Scientist: How does the starting nanobody sit on its target, a Rap1a immunity protein domain-containing protein from Pseudomonadota? Both chains are numbered sequentially.

Target: MVLFATPTAADHMYVDTETLSGWCEPYKVGDPGPGPLCAGYINGVADILAHGVPLHAQWACIPHTVSLNELRNLIFLQLDLVVNELDQDSSGGHKNAHIWVAEVLAGAYPCFPPNGE

Starting nanobody: QVQLVESGGGLVQPGGSLRLSCAASRSTLSNYNMGWYRQAPGKERESVASHTVVGVTNYADSVKGRFTISRDNAKNTVYLQMNSLKPEDTAVYYCTTYLTPSSKLSWGQGTQVTVSS

Co-folded model of the target and the binder:
């Protein structure tokens, strides 16, 4: 079984999905530690997308009535899916976190019709 | 891995109605963006309707006002209610899960819809 490669390697990657998951697990359960990094990271990506700026060709049309807490809860759910789906691939948990977060938000809040095909 | 099974297709006269079902197993649909696509003979596959993990719906212009996508999380099933059917709606209809509009995770086997007088 040939596993997919990371997108090669994003030439420079400060935070991957495994790192983000490690920051977010304590935050989800209220533990002290790097939880503010989780919230801050997600908030930053969400702000860029909500302002209408795409990240890595991902566009999101997030209604102004959607709170940051709702967006973070969506990311928490989707982090579990990434881990489970990539269990057999050591590189699967190492996607660039900002790209992955942007993909999740764009999928949940698509901008139709730019991707309407 | 989620598995998807479509049903409810058939032969119907113009102006008639059909309700397609897409039942999922091995995972909970509430965690996924869901979509219906169709492919007519000799044509490119096209998006028909989508229902994202946060409840946002979108429809192709050709079906707006006639088709309605919905979910029943208790039955782990997504539906496509098709009213006022036209011959040009004839196609094989597929349901899918996806992360982004451009990245599909799973596909069902398809169900045939034929609209003819």
């Amino acid at each position: 079984m040939v596993l997919f490669a990371t997108p090669t390697a994003a030439d420079h990657m400060y935070v991957d999905t495994e790192t983000l998951s490690g920051w977010c697990e304590p935050y989800k359960v209220g533990d002290p530690g790097p939880g503010p990094l989780c919230a801050g990271y997600i908030n930053g990506v969400a702000d860029i997308l909500a302002h209408g700026v795409p990240l890595h060709a991902q566009w999101a049309c997030i209604p102004h009535t959607v709170s940051l807490n709702e967006l973070r809860n969506l990311i928490f759910l989707q982090l579990d899916l990434v881990v489970n789906e990539l269990d057999q691939d050591s590189s699967g948990g190492h996607k660039n976190a900002h790209i992955w977060v942007a993909e999740v938000l764009a999928g949940a809040y698509p901008c139709f019709p730019p991707n309407g095909e | 891995q989620v598995q998807l099974v479509e049903s409810g297709g058939g032969l119907v006269q113009p102006g008639g109605s059909l309700r397609l079902s897409c039942a999922a197993s091995r995972s909970t649909l509430s965690n996924y963006n869901m979509g219906w696509y169709r492919q007519a003979p000799g044509k490119e596959r096209e998006s028909v309707a989508s229902h994202t993990v946060v409840g946002v719906t979108n429809y192709a212009d050709s079906v707006k006002g006639r088709f309605t996508i919905s979910r029943d999380n208790a039955k782990n099933t997504v539906y496509l209610q098709m009213n006022s059917l036209k011959p040009e709606d004839t196609a094989v209809y597929y349901c899918t899960t996806y992360l982004t509009p451009s990245s599909k995770l799973s596909w069902g086997q398809g169900t045939q819809v034929t609209v003819s007088s």

Colleague: All structures and binding effects here are computed predictions, not measurements. In CDR1, Asn31 and Tyr32 lie against target Leu81, and Asn31's backbone hydrogen-bonds to target Gln78. CDR2 covers target Leu74, Ala108, Tyr109, Pro110 and Phe112, with Thr52 hydrogen-bonded to the Ala108 backbone. In CDR3, Thr100 and Pro101 meet target Glu103 and Gly107.

Scientist: With that as the incumbent, our best so far, what do the substitutions p.Thr52Leu and p.Asn58Leu do?

Colleague: They are predicted to be very harmful. No reliable binding arrangement emerges. Leucine cannot reproduce Thr52's side-chain hydrogen bonding, a possible cause, but Asn58, beside target Phe112, changes too.

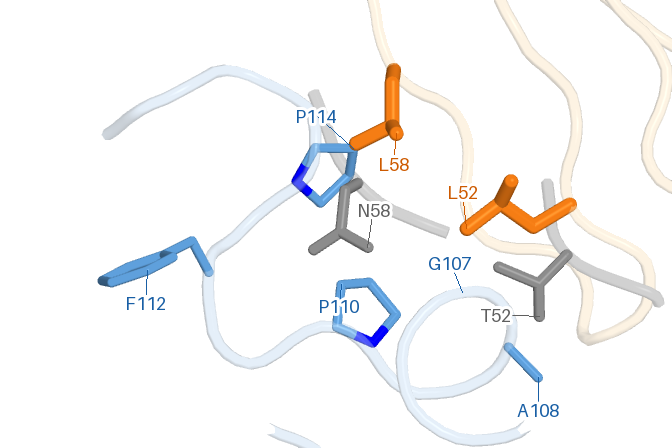
Substitutions p.Thr52Leu and p.Asn58Leu near target Ala108, Pro110 and Phe112, with old side chains gray, new ones orange and target residues blue. The close-ups each come from a single predicted structure, whose polar contacts are dashed; only those that persist from model to model count as bonds in the text.

Scientist: What about p.Tyr98Trp, p.Thr100Ser and p.Leu105Phe in CDR3?

Colleague: This trio underperforms in silico. Trp98 reaches target Pro114, Ser100 adds target Val104, and Phe105 meets target Gly116. The nanobody shifts, and Tyr32 trades target Leu81 for a hydrogen bond to Glu85. The lost hydrophobic contact may outweigh those gains.

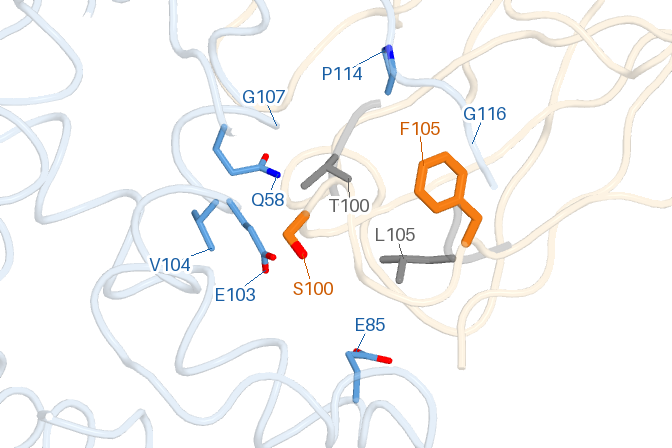
Substitutions p.Thr100Ser and p.Leu105Phe with target Glu103, Val104 and Gly116.

Scientist: And p.Thr52Ala with p.Asn58Leu?

Colleague: The pair underperforms badly in silico, with no dependable placement. Small alanine fares like leucine at 52, so bulk alone seems an unlikely explanation. Both variants lose the hydroxyl, but both also carry Leu58.

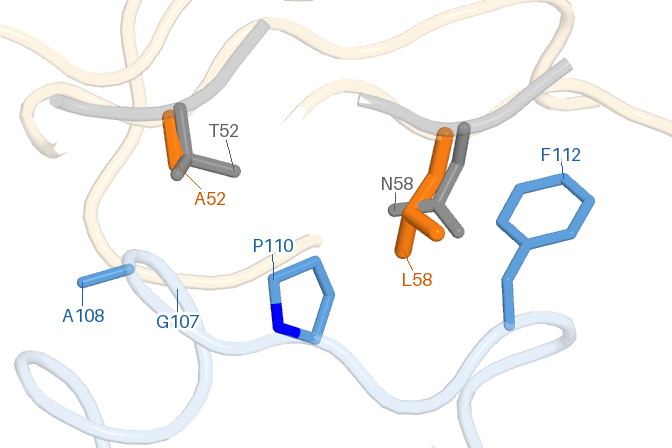
Substitutions p.Thr52Ala and p.Asn58Leu beside target Ala108, Pro110 and Phe112.

Scientist: How do p.Asn33Ile and p.Thr100Tyr fare?

Colleague: They are predicted to be severely harmful, leaving the binding mode uncertain. In the incumbent, Asn33 grazes target Gly107 and Ala108, and Thr100 rests on target Glu103. Bulkier replacements might crowd that helix.

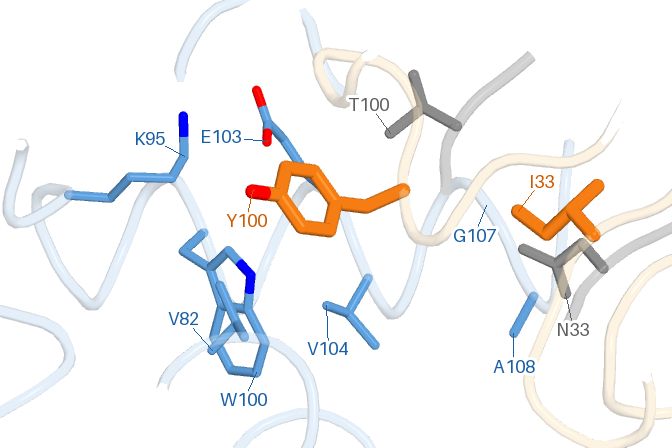
Substitutions p.Asn33Ile and p.Thr100Tyr near target Glu103, Gly107 and Ala108.

Scientist: Suppose the round brings p.Asn33Tyr and p.Tyr59Glu?

Colleague: That variant falls far short of the incumbent in silico and finds no convincing fit. Tyr59 has no lasting target contact, so suspicion leans toward position 33, although an indirect effect of Glu59 remains possible.

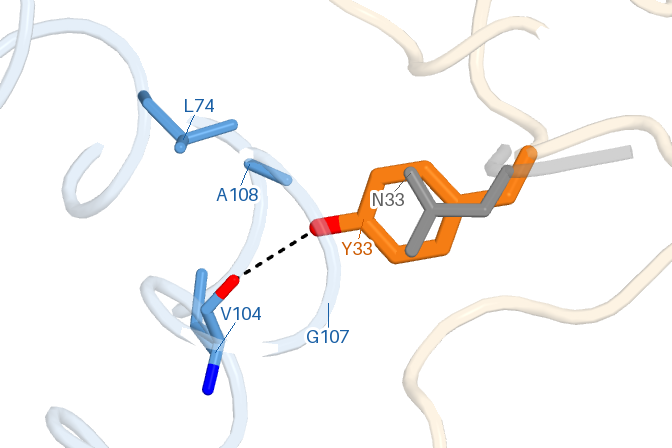
Substitution p.Asn33Tyr with target Val104, Gly107 and Ala108.

Scientist: What happens with p.Asn31Tyr, p.Val56Ile and p.Ser103Arg?

Colleague: Together they are predicted to be helpful, and become the incumbent. Tyr31 keeps the bond to target Gln78 and the contact with Leu81 while adding Leu77; a broad ring suits such exposed leucines. Ile56 meets target Tyr109 instead of Pro110. Unlike the unengaged serine, Arg103 forms a salt bridge with target Glu103, though near the like-charged Lys95. Binder Leu99 also gains that glutamate. No substitution earns the credit alone.

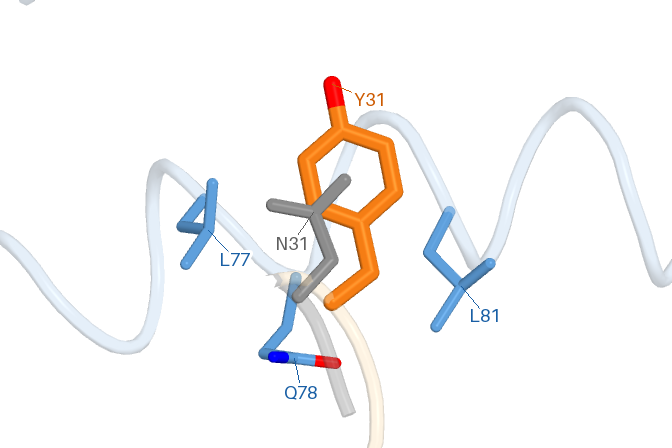
Substitution p.Asn31Tyr against target Leu77, Gln78 and Leu81.

Scientist: On that background, what about p.Thr52Ile and p.Asn58Tyr?

Colleague: The prediction is that they are very harmful, with no trustworthy complex. Isoleucine preserves threonine's branching but lacks its hydroxyl, again suggesting that the bond to target Ala108 matters. Tyr58, replacing a contact with target Phe112, could also be responsible.

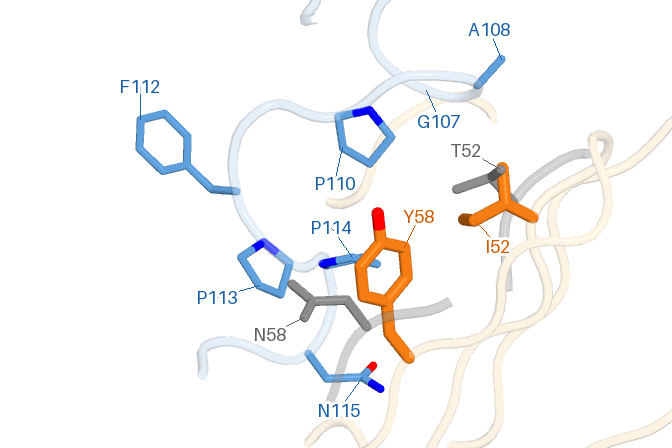
Substitutions p.Thr52Ile and p.Asn58Tyr near target Ala108, Pro110 and Phe112.

Scientist: And p.Val53Leu with p.Pro101Arg?

Colleague: They are predicted to be harmless but no improvement, so the incumbent stays. Leu53 adds target Leu74 to Ala108. Where proline has no stable contact, Arg101 forms salt bridges with target Asp87, Asp89 and Glu103 and lies along Trp100 and Val104. However, it approaches target Lys95, and as the nanobody shifts, Tyr32 and Leu99 lose contacts. Gains and costs may cancel.

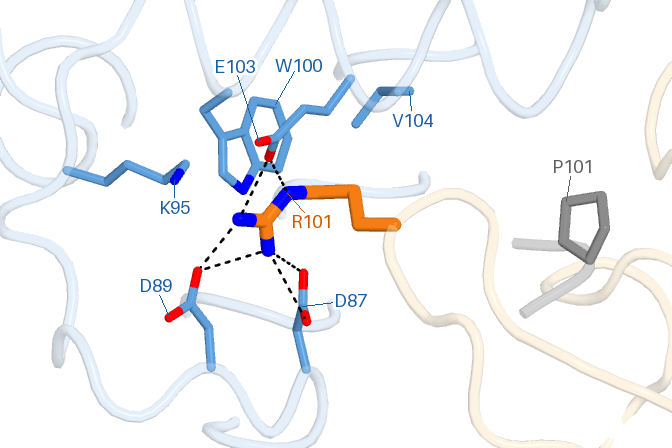
Substitution p.Pro101Arg among target Asp87, Asp89, Lys95 and Glu103, with the old binder overlaid on the new pose.

Scientist: How about p.Thr52His, p.Leu99Asn and p.Arg103Asn?

Colleague: This combination underperforms heavily in silico and cannot be placed with confidence. It replaces the side chain bonded to target Ala108, a leucine against target Glu103 and Val104, and the arginine of the salt bridge. Any of these could contribute.

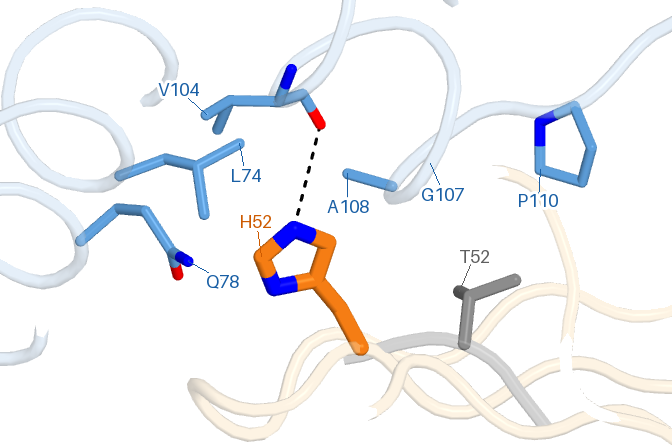
Substitution p.Thr52His beside target Gly107, Ala108 and Pro110.

Scientist: What comes of p.Asn33Lys and p.Arg103Lys?

Colleague: They are predicted to be strongly harmful, and the docking is unresolved. Lys103 retains the positive charge that pairs with target Glu103, so the likelier problem is a long, charged Lys33 beside target Gly107 and Ala108. That remains an inference.

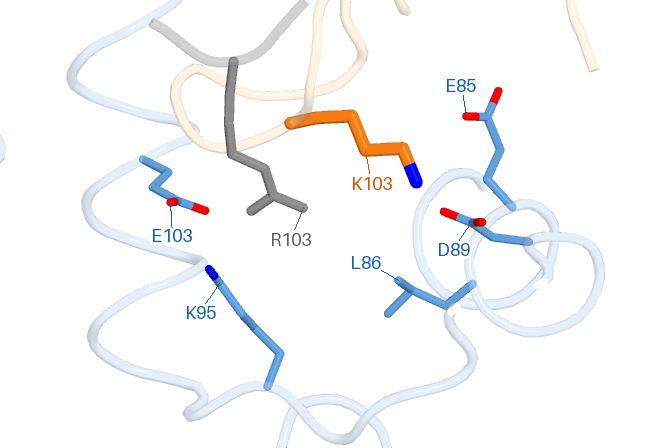
Substitution p.Arg103Lys near target Lys95 and Glu103, with the variant overlaid on the earlier design's pose.

Scientist: What do p.Ser50Ile and p.Val54Pro do in CDR2?

Colleague: The pair outperforms the incumbent in silico and replaces it. Ile50 reaches target Phe112, giving that aromatic ring a hydrophobic partner where serine offers no steady contact. Pro54 keeps valine's contacts with target Ala108 and Tyr109 and may stiffen the loop. The nanobody shifts somewhat, and either change could supply the benefit.

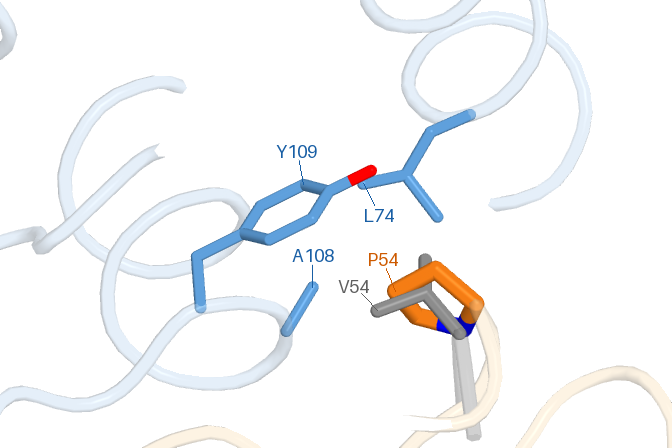
Substitution p.Val54Pro with target Leu74, Ala108 and Tyr109.

Scientist: And p.Tyr31Val with p.Leu99Tyr?

Colleague: They are predicted to be very harmful. Yet Val31 retains target Leu77, Gln78 and Leu81, Tyr99 retains target Glu103 and Val104, and a shift lets Tyr32 hydrogen-bond to target Glu85. The contacts don't explain the drop.

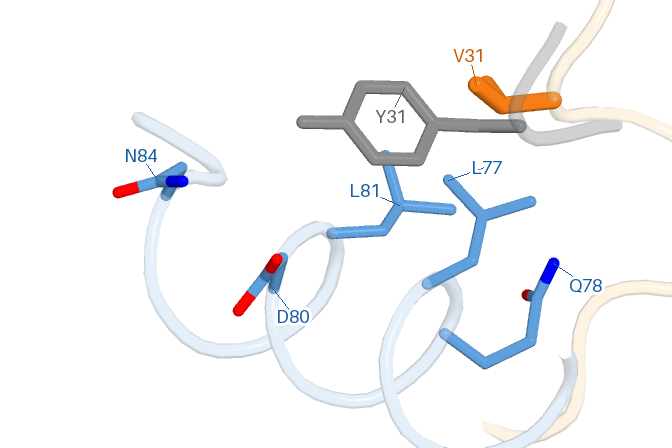
Substitution p.Tyr31Val beside target Leu77, Gln78 and Leu81.

Scientist: What about p.Pro54Val and p.Thr100Ile?

Colleague: That variant underperforms in silico. The restored Val54 adds target Leu74, but Val53 leaves it for Ala108. Ile100 trades target Glu103 for Val104, and Leu99 also loses that glutamate in the shift. The cost could come from loop flexibility or from the rearranged CDR3.

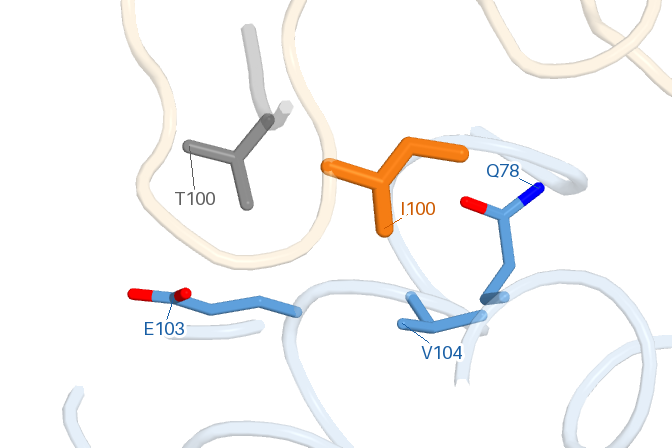
Substitution p.Thr100Ile near target Gln78, Glu103 and Val104, with the old binder overlaid on the new pose.

Scientist: How does a round of p.Arg26Ser, p.Tyr32Arg and p.Leu105Ile turn out?

Colleague: It is predicted to be severely harmful. Position 26 has no regular target contact either way. Arg32 gives up tyrosine's hold on target Leu81, Ile105 loses target Leu86, and Leu99 slips off target Glu103. Uncovering those leucines plausibly costs hydrophobic burial.

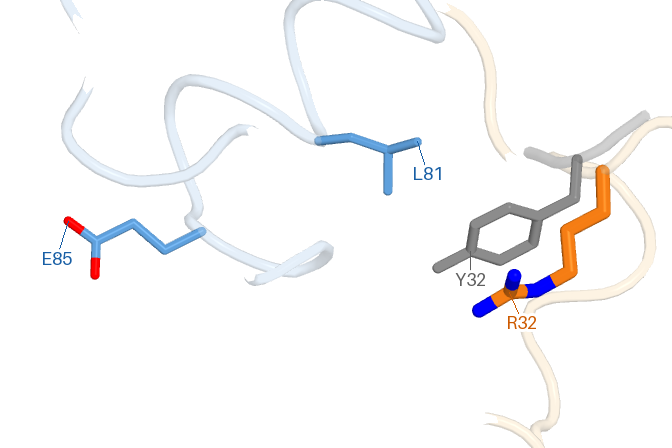
Substitution p.Tyr32Arg near target Leu81 and Glu85.

Scientist: And p.Leu99Asn with p.Thr100Gln?

Colleague: These are predicted to be harmless, roughly matching the incumbent, which stays. Asn99 only brushes target Glu103 and Gly107, and Gln100 skims target Gln78 and Leu81. Both lose firmer contacts, but Pro101 moves onto target Glu103, perhaps compensating.

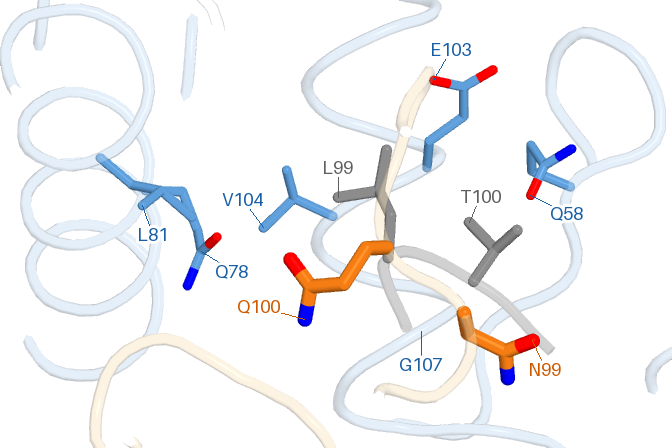
Substitutions p.Leu99Asn and p.Thr100Gln with target Gln78, Leu81, Glu103 and Gly107.

Scientist: What follows from p.Tyr31Phe, p.Asn58Tyr and p.Thr100Ser?

Colleague: They underperform by a wide margin in silico, and the nanobody binds in a different orientation. Phe31 keeps target Leu77 and Gln78 but loses Leu81. Tyr58 leaves target Phe112 to hydrogen-bond with the Pro110 backbone, while Ser100 moves from target Glu103 to Val104 and Gly107. So much movement obscures the cause.

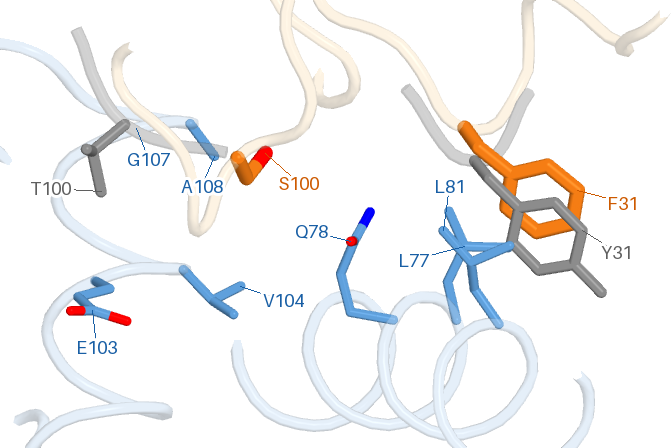
Substitutions p.Tyr31Phe and p.Thr100Ser near target Leu77, Leu81, Val104 and Gly107.

Scientist: What about p.Ser30Gln and p.Pro101Phe?

Colleague: This pair is predicted to be helpful and becomes the incumbent. Gln30 rests on target Leu77, which serine only grazes. Phe101 replaces proline's glancing contacts by nestling among target Leu81, Val82, Ser90, Gly93, Trp100, Glu103 and Val104. That largely hydrophobic hollow suits an aromatic ring, probably the main contribution, though it isn't isolated. With the shift, Tyr31 and Tyr32 hydrogen-bond to target Asp80 and Asp87 respectively, while Leu99 and Thr100 release target Glu103.

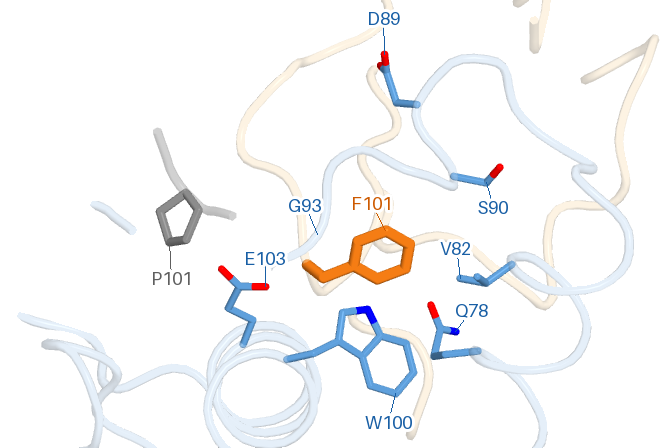
Substitution p.Pro101Phe among target Val82, Ser90, Gly93, Trp100 and Glu103, with the old binder overlaid on the new pose.

Scientist: And p.Tyr32His with p.Pro54Asn?

Colleague: They underperform sharply in silico. The shorter His32 loses target Asp87, and Tyr31 loses target Asp80. Asn54 gains target Leu74 and a hydrogen bond to Tyr109 but gives up Ala108, while Val53 moves from Leu74 to Ala108. The new bond apparently cannot repay the losses.

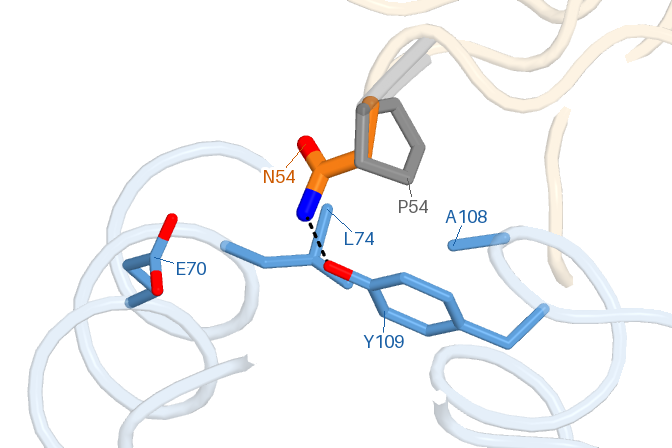
Substitution p.Pro54Asn beside target Leu74, Ala108 and Tyr109.

Scientist: Which design comes out best overall?

Colleague: The one carrying p.Ser30Gln, p.Asn31Tyr, p.Ser50Ile, p.Val54Pro, p.Val56Ile, p.Pro101Phe and p.Ser103Arg. It far outperforms the start in silico, with a confidently modelled interface.

Final nanobody: QVQLVESGGGLVQPGGSLRLSCAASRSTLQYYNMGWYRQAPGKERESVAIHTVPGITNYADSVKGRFTISRDNAKNTVYLQMNSLKPEDTAVYYCTTYLTFSRKLSWGQGTQVTVSS

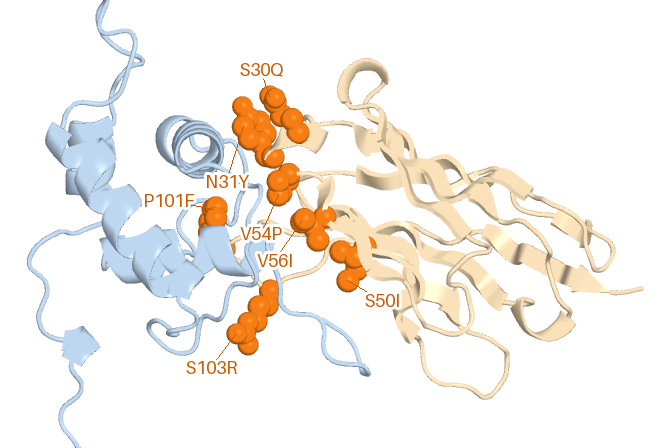
The whole final complex, with the target pale blue, the binder pale orange and side chains that differ from the start as orange spheres.

Scientist: So what does this target want from a binder?

Colleague: The predictions favor hydrophobic coverage held by well-placed hydrogen bonds. In CDR1, that means Gln30 and Tyr31 over target Leu77, with the hydrogen-bonding rings of Tyr31 and Tyr32 reaching target Asp80 and Asp87. In CDR2, they favor nonpolar side chains at 50, 53, 54 and 56 against target Phe112, Leu74, Ala108 and Tyr109, alongside Thr52 bonded to the Ala108 backbone and Asn58 beside Phe112.

In CDR3, they favor an aromatic ring at 101 in the hollow by target Val82 and Trp100. Nearby, Leu99 and Thr100 add contacts but tolerate some polar replacements. Lys104 pairs with target Asp89, whereas Arg103's earlier salt bridge is absent from the final model.

The predictions argue against replacing Thr52, Asn58 or either CDR1 tyrosine, and against enlarging Asn33, which ends up bonded to the target's Gly107 backbone. Each warning rests on combined substitutions. Extra salt bridges or contacts bring no assured predicted gain when they displace existing ones.